The starting design is a nanobody (VHH) that sits against a nuclear transport factor 2 family protein from Pseudonocardiaceae. All structures and binding effects described here are computed, not measured.

Target sequence: MTATPREVAHRLVEGISEQRWAELPDLYAEDTVVEQPFNPRPAVLRGRGDLAAHFAAAADRPLRVKAKNVVVHETTDPEVVVMEYDYDVDAQGRTGTVGNVLVLRVRDGRIVSSRDYHDHGAIAAIVAG

Starting nanobody, numbered sequentially rather than by an antibody scheme: QVQLVESGGGLVQTGDSLRLSCAASGRTFSDYVMGWFRQAPGKERELVAAIGATPGVAYYADFAKGRFTISRDNAKNMLYLRMSSLKPEDTAVYYCAAVRKEVSLGYFSGYDYWGQGTQVTVSS

Predicted starting complex, target first:
Amino acid sequence: MTATPREVAHRLVEGISEQRWAELPDLYAEDTVVEQPFNPRPAVLRGRGDLAAHFAAAADRPLRVKAKNVVVHETTDPEVVVMEYDYDVDAQGRTGTVGNVLVLRVRDGRIVSSRDYHDHGAIAAIVAG
Amino acid sequence: QVQLVESGGGLVQTGDSLRLSCAASGRTFSDYVMGWFRQAPGKERELVAAIGATPGVAYYADFAKGRFTISRDNAKNMLYLRMSSLKPEDTAVYYCAAVRKEVSLGYFSGYDYWGQGTQVTVSS
């Protein structure tokens, strides 16, 4: 039984919250394309290899995030969901909450594209203290 | 920047084991996320395994799970890939790759540094 877009969205934020970094690349299609449109230094992650590098690096970061207040909105396109959620951020005792929006296209139970809208400045401010 | 040199490839038989090494030189090795990739003739390069700067967190492609182990020795600036239960379909050029780790939620685009590769050939 193939996971729905809603189920995949939940698995993504649950995996991040539980720090299951080694499992997360498998949520993505081999040829996935992931963007962060609000990143002041925009980059495109192409393919599961780039996602694997990203999540391996996340395991080394001196910060933890936990998703809260997760709401998944289905759209008229059955492949596309919009997920809103907050991250509770803990950077070695410095804490804060930031909002996020992800627009995910999921096909055959795998993320084929994602536009991840994060508040990069707010997270950087928490990390800096 | 970092320079990467792979070694340890060769001709082996189905079922054999082989250990690949990647020597890194240049700037601080522990600042880099490392990966092993492979490319068979006529195919696209594909991820084999990736490992963060802290050696306990690794990702493996499906074909590698249970057969391959990625590891690193930051004191010696070495990355390793132990391959066991080798099959003819594992025949490829294997590449070591590196990218600087990020400290925020920012994404990085691809691996920046690549070795020249080492050939692994698995005969039936």

The binder gathers around an alanine-rich target helix. Val33 in CDR1, the first binding loop, rests on target Ala53, Ala56 and Ala57, while framework Leu47 covers target Gly49. In CDR2, Ala53 and Thr54 hydrogen-bond to target Asp60, and Tyr59 to target Asp26, which also forms a salt bridge with framework Lys65. CDR3 lays Phe108 and Tyr111 on the helix and extends Leu105 and Tyr107 toward target Gln36.

The first design combines Ala58→Lys and Tyr59→Gln in CDR2, and it ranks lower than the start. Binder Ala58 only grazes target Ala22, whereas Tyr59 lies across target Pro25, Asp26, Arg48 and Ala52. Losing that broad ring may be the cost, but the variant has no reliable modelled placement and the swaps cannot be separated.

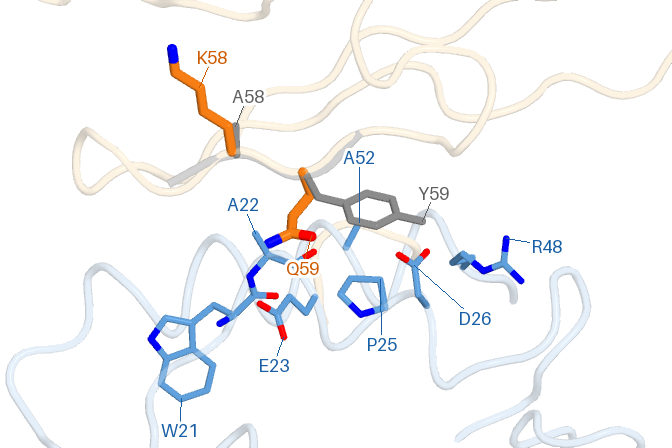
Tyr59→Gln and Ala58→Lys are laid onto the earlier pose near target Ala22, Pro25 and Asp26, with old side chains gray, new ones orange and target residues blue. These views use one predicted model apiece and draw its polar contacts as dashes; some don't hold up in repeat predictions, and the text doesn't count them.

With Ser109→Tyr and Tyr111→Val in CDR3, predicted affinity decreases. Ser109 skims target Ala43, Val44, Leu45 and Asp50, and Tyr111 rests on target Ala53. A new ring might crowd the first site and valine might fall short at the second, though the variant's pose is too uncertain to tell.

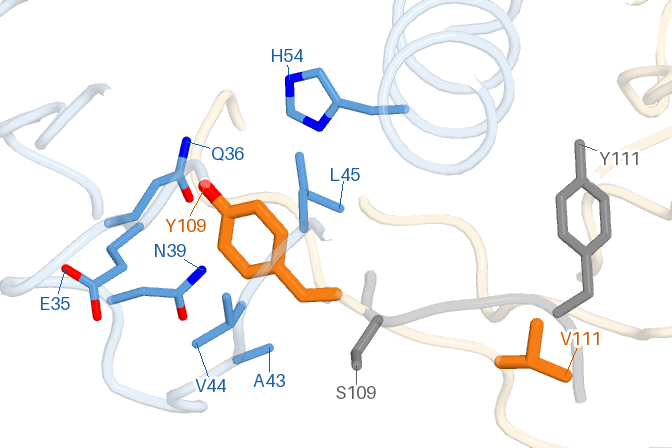
Ser109→Tyr and Tyr111→Val appear with target Gln36, Ala43, Val44 and Leu45.

Pairing Val33→Ile in CDR1 with Tyr59→Leu has a negative predicted effect. Isoleucine adds bulk where valine already meets the target's helix alanines, and leucine cannot make tyrosine's hydrogen bond to target Asp26. Either could matter, and no dependable structure emerges to distinguish them.

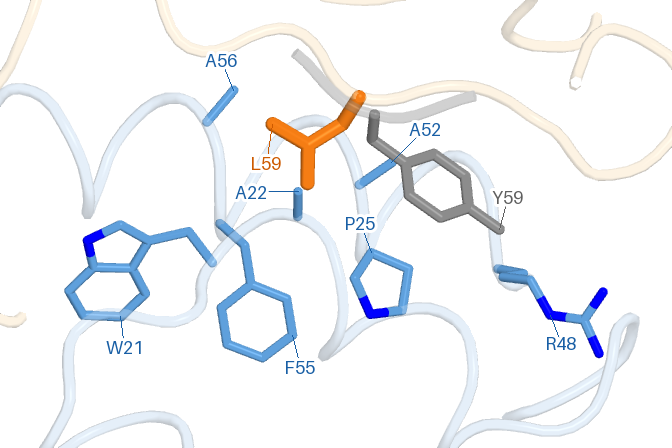
Tyr59→Leu is shown among target Trp21, Pro25, Arg48 and Ala52.

Tyr59→Asp together with Tyr111→Phe is predicted to be deleterious, so the start remains the best design so far. Phenylalanine keeps a ring that could cover target Ala53, but aspartate would bring a negative charge close to target Asp26. Repulsion is a reasonable guess, although the binder cannot be placed with confidence.

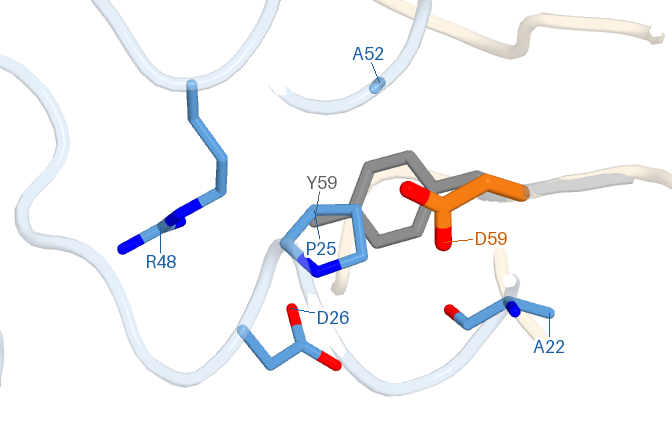
Tyr59→Asp is overlaid on the earlier pose beside target Pro25, Asp26 and Arg48.

The next design carries Ser104→Ala alone in CDR3, and predicted affinity increases greatly. Serine's backbone hydrogen-bonds to target Arg61; alanine instead sits on target Ala53 and bonds through its backbone to target His54. Neighboring Leu105 leaves target Gln36, Tyr87 and Ile123 for target Ala57, Ala58 and Arg61. A plain methyl group probably suits this nonpolar helix face better than a hydroxyl does, letting the loop settle differently. Ala104 is carried forward.

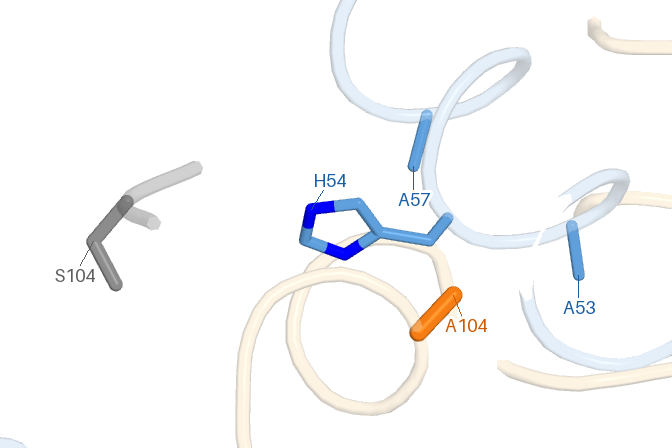
Ser104→Ala is shown by target Ala53, His54 and Ala57, with the old binder laid onto the new pose.

On that background, Tyr59→Gly with Tyr107→Asn ranks far lower. In the best design so far, Tyr59 still holds the patch around target Asp26, while Tyr107 now leans on target Arg41. Removing aromatic surface from both loops at once may explain the drop, but there is no trustworthy pose to inspect.

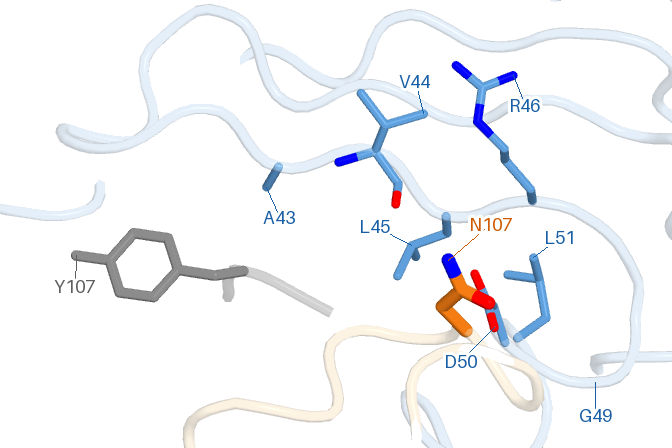
Tyr107→Asn is placed on the earlier pose near target Ala43, Val44, Leu45 and Asp50.

For Tyr107→Phe by itself, the predicted effect is strongly negative. Only a hydroxyl is removed, yet the ring now meets target Gln36 instead of Arg41. This suggests that CDR3 shifts, though the contacts do not explain why the penalty is so large.

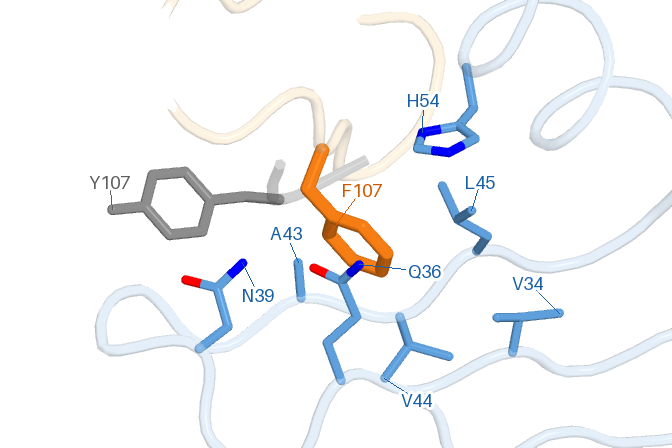
Tyr107→Phe appears near target Val34, Gln36 and Leu45, with the old binder laid onto the new pose.

Gly52→His in CDR2 and Leu105→Asn in CDR3 come next, and predicted affinity decreases sharply. Gly52 lies just within reach of target Ala56 and Asp60, where histidine may not fit. Asparagine would put a polar amide where leucine covers target Ala57, Ala58 and Arg61. Both explanations are tentative because the modelled complex is unreliable.

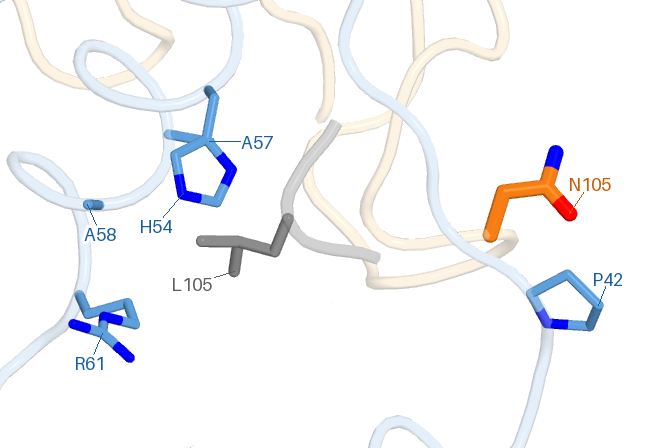
Leu105→Asn is superimposed on the earlier pose beside target Ala57, Ala58 and Arg61.

Ala58→Met in the binder's CDR2 is predicted to be strongly deleterious. Both side chains merely brush target Ala22, so local contacts offer no explanation. Farther away, Ala104 leaves target Ala53 and His54 for a backbone bond to Arg61, and Leu105 loses target Ala57. That partial return to the starting CDR3 arrangement may account for the loss.

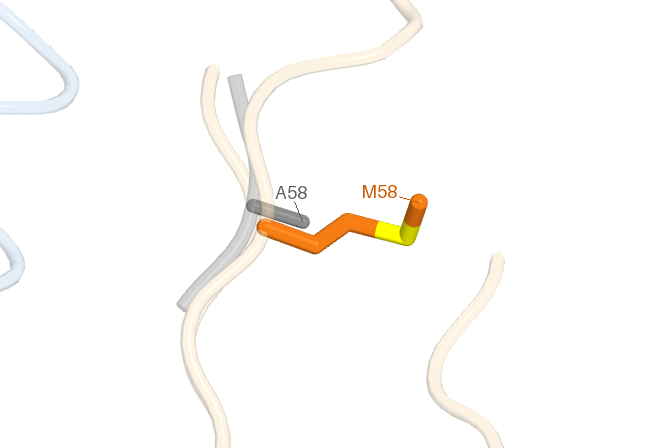
Ala58→Met is shown with no target residue near enough to draw.

A design with Val103→Asp and Tyr107→Gly, both in CDR3, ranks higher. Val103 has no stable partner, but aspartate forms a salt bridge with target Arg41. Gly107 trades ring packing on that arginine for a hydrogen bond between the two backbones. The backbones of binder Glu102 and Gly106 also bond to Arg41, and that of Leu105 to target Asn39. Complementary charge and a more flexible chain plausibly work together, though neither swap can take sole credit. Both join Ala104 in the best design so far.

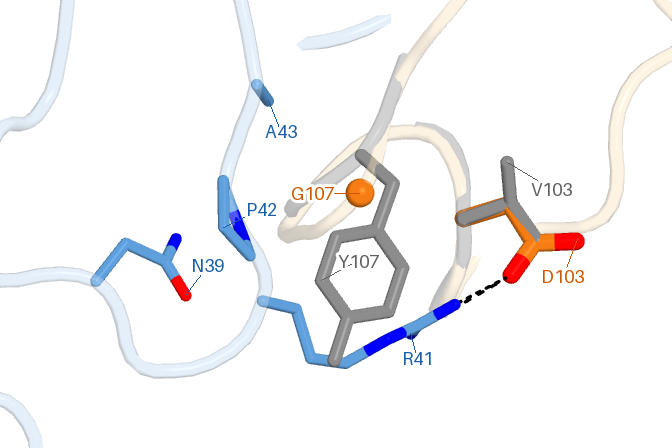
Val103→Asp and Tyr107→Gly are shown with target Asn39, Arg41, Pro42 and Ala43.

When Leu105→Gly accompanies Tyr111→Phe, the predicted effect is negative. Phe111 still rests on target Ala53, but Gly105 keeps none of leucine's hold on target Asn39, Ala57, Ala58 and Arg61. Binder Glu102 and Gly106 also lose their bonds to target Arg41. The missing leucine is the likelier cause, although it is not tested alone.

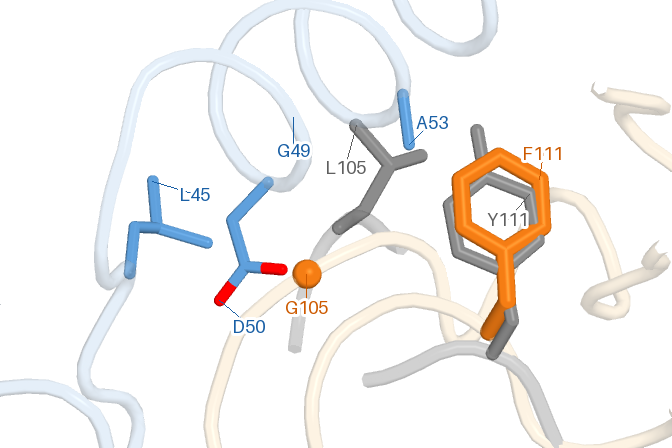
Leu105→Gly and Tyr111→Phe appear with target Leu45, Gly49 and Ala53, the old binder laid onto the new pose.

Tyr59→Gln plus Phe108→Tyr ranks far below the best design so far. Phe108 nestles against target Leu45, Asp50 and Ala53, where an added hydroxyl might be awkward to bury. Glutamine, meanwhile, lacks the flat face that Tyr59 offers target Pro25 and Ala52. Without a credible pose, these remain possibilities.

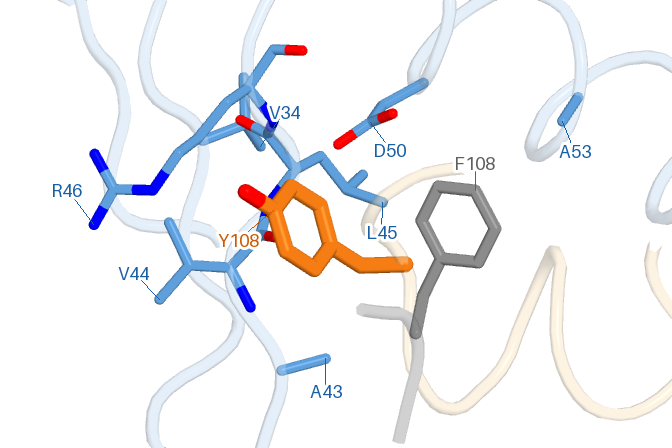
Phe108→Tyr is laid onto the earlier pose among target Leu45, Asp50 and Ala53.

Within CDR2, the combination of Gly52→Val and Tyr59→Asn is predicted to be highly deleterious. Valine introduces a branched side chain where glycine just reaches target Ala56, and asparagine may be too short to replace tyrosine at target Asp26. How this variant would sit is unresolved.

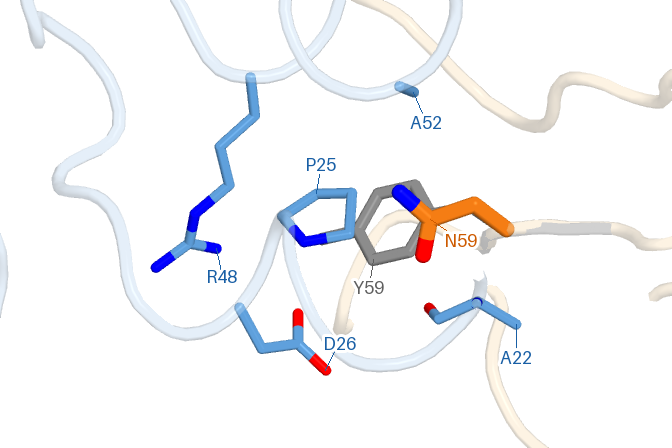
Tyr59→Asn is overlaid on the earlier pose near target Pro25, Asp26 and Ala52.

With Tyr59→Trp in CDR2 and Gly106→Thr in CDR3, predicted affinity decreases. Tryptophan preserves much of tyrosine's role, covering target Pro25 and Ala52 and hydrogen-bonding to Asp26. Thr106, however, loses glycine's backbone bond to target Arg41, and binder Glu102 loses its own. New CDR3 backbone bonds to target His54 and Val44 apparently do not compensate, though either swap could be responsible.

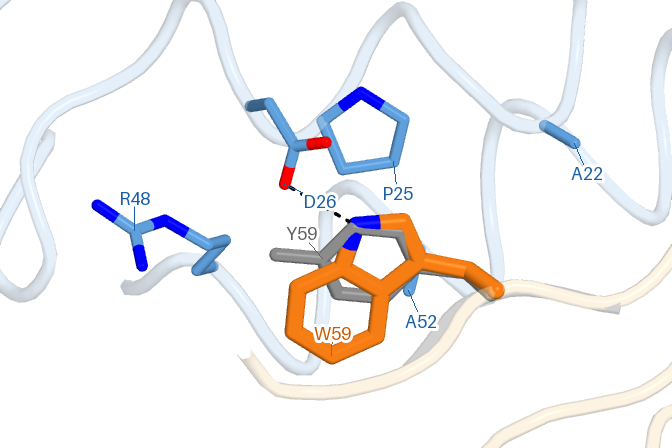
Tyr59→Trp is shown with target Pro25, Asp26, Arg48 and Ala52.

Pro55→Tyr in CDR2, combined with Gly106→Trp, is predicted to be neutral. Proline hardly meets target Ala59 and Asp60, whereas Tyr55 lies against Asp60 and bonds to it through the backbone. Trp106 exchanges a backbone bond to target Arg41 for one to Asn39 and leans on target Arg41 and His120. Losses may cancel these gains, including the salt bridge from binder Lys101 to target Asp60. Neither swap is kept.

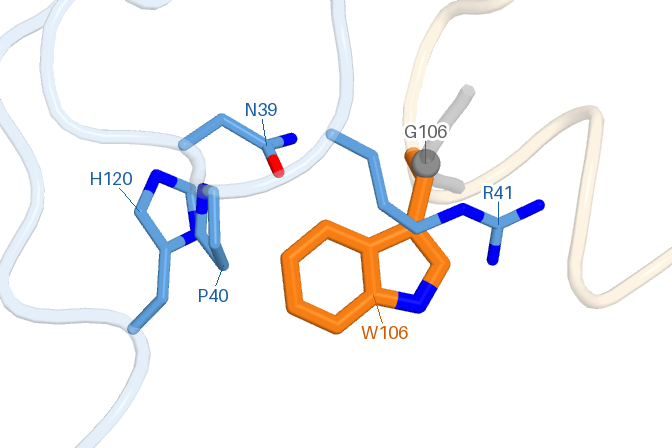
Gly106→Trp appears beside target Asn39, Pro40, Arg41 and His120.

The CDR3 pair Glu102→Trp and Ala104→Met has a large negative predicted effect. Neither new residue finds a steady partner, so position 102 gives up target Arg41 and position 104 gives up target Ala53 and His54. Leu105 also loses target Asn39 and Ala57. Methionine may be too long for alanine's place against the helix, but tryptophan could also displace the loop.

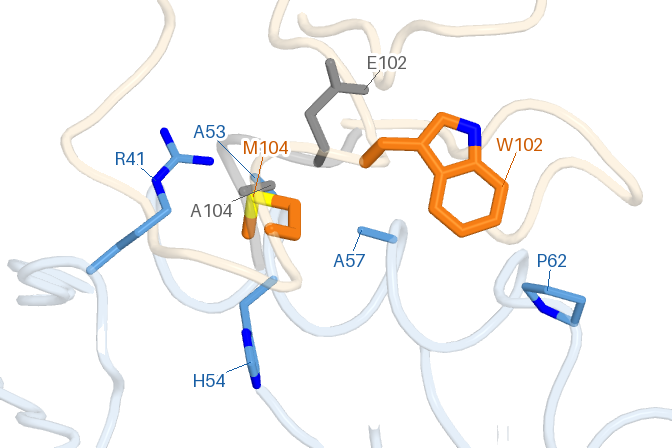
Glu102→Trp and Ala104→Met are shown with target Arg41, Ala53, His54 and Ala57.

Pro55→Ser in CDR2 with Phe108→Met in CDR3 is predicted to be beneficial. Where proline makes only glancing contact, serine rests on target Ala59 and hydrogen-bonds to target Asp60 through both backbone and side chain. Unlike proline, it has a backbone NH and a hydroxyl to offer a carboxylate. Met108 retains phenylalanine's partners, target Leu45, Asp50 and Ala53. Elsewhere, binder Ala53 bonds to target Asp60 and Tyr111 to the backbone of target Gly49, while binder Asp62 loses a salt bridge with target Arg48. The added hydrogen bonding may drive the gain, but the swaps are tested only together, and both are carried forward.

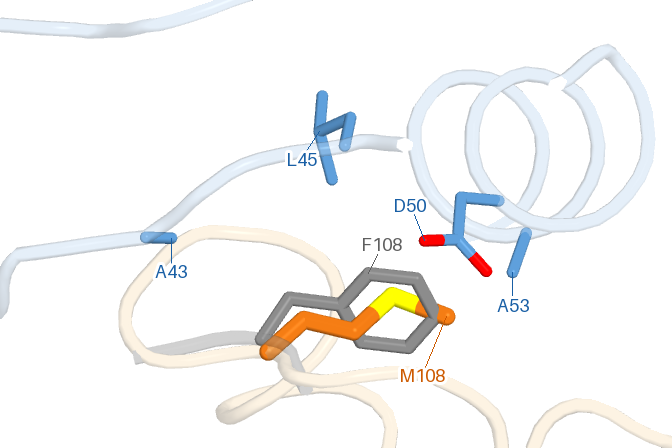
Phe108→Met is shown among target Ala43, Leu45, Asp50 and Ala53.

Tyr59→Leu, this time alone, ranks lower than the best design so far. Leucine keeps target Pro25 and Ala52 and adds Trp21, Ala22 and Ala56, but it loses the hydrogen bond to target Asp26. Binder Val57 also loses its contact with target Trp21 and Ala22. The new nonpolar packing therefore seems partly to replace a neighbor's, at the price of a polar interaction.

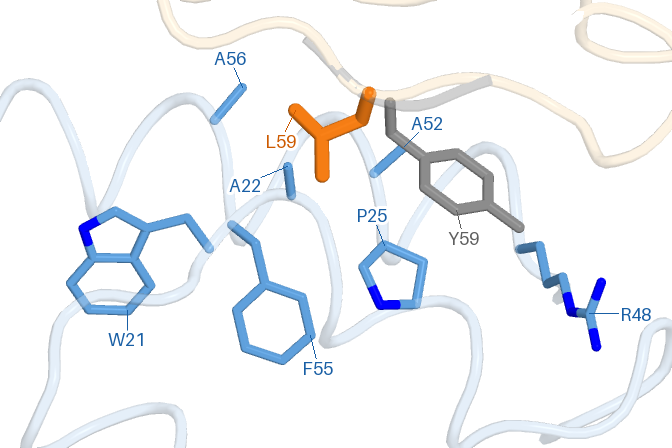
Tyr59→Leu appears with target Trp21, Ala22, Pro25, Ala52 and Ala56.

The best design overall carries Pro55→Ser, Val103→Asp, Ser104→Ala, Tyr107→Gly and Phe108→Met. It ranks far higher than the start, and its interface is predicted with confidence.

Final sequence: QVQLVESGGGLVQTGDSLRLSCAASGRTFSDYVMGWFRQAPGKERELVAAIGATSGVAYYADFAKGRFTISRDNAKNMLYLRMSSLKPEDTAVYYCAAVRKEDALGGMSGYDYWGQGTQVTVSS

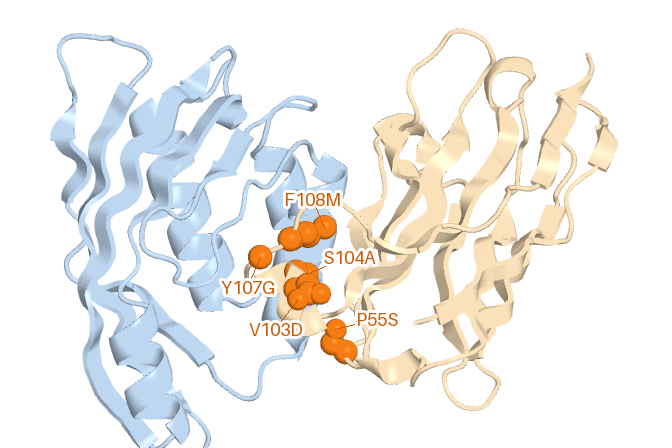
The whole final complex shows the target in pale blue and the binder in pale orange, with side chains that differ from the start as orange spheres.

Against this target, the predictions favor close nonpolar packing on the alanine-rich helix, with polar partners for the charged residues around it. The clearest preference is for alanine over serine at binder position 104. Around it, Val33, Leu47, Leu105, Met108 and Tyr111 supply hydrophobic or aromatic surface. At target Arg41, the favored combination is an acidic residue at binder 103 and glycines at 106 and 107 that bond through their backbones. Target Asp60 is well served by small hydrogen-bonding residues at binder 54 and 55, and target Asp26 by Lys65 and by Tyr59, which offers both a ring and a hydroxyl.

The predictions discourage replacing Tyr59, since every design that does so ranks lower, although only leucine is tested alone. They also disfavor methionine at binder 58 and phenylalanine at 107. Paired swaps suggest, less firmly, avoiding bulk at 52 and 104 and keeping leucine at 105. Several unfavorable swaps disturb contacts beyond their own site, so the predictions favor changes that leave CDR3 seated against both the helix and Arg41.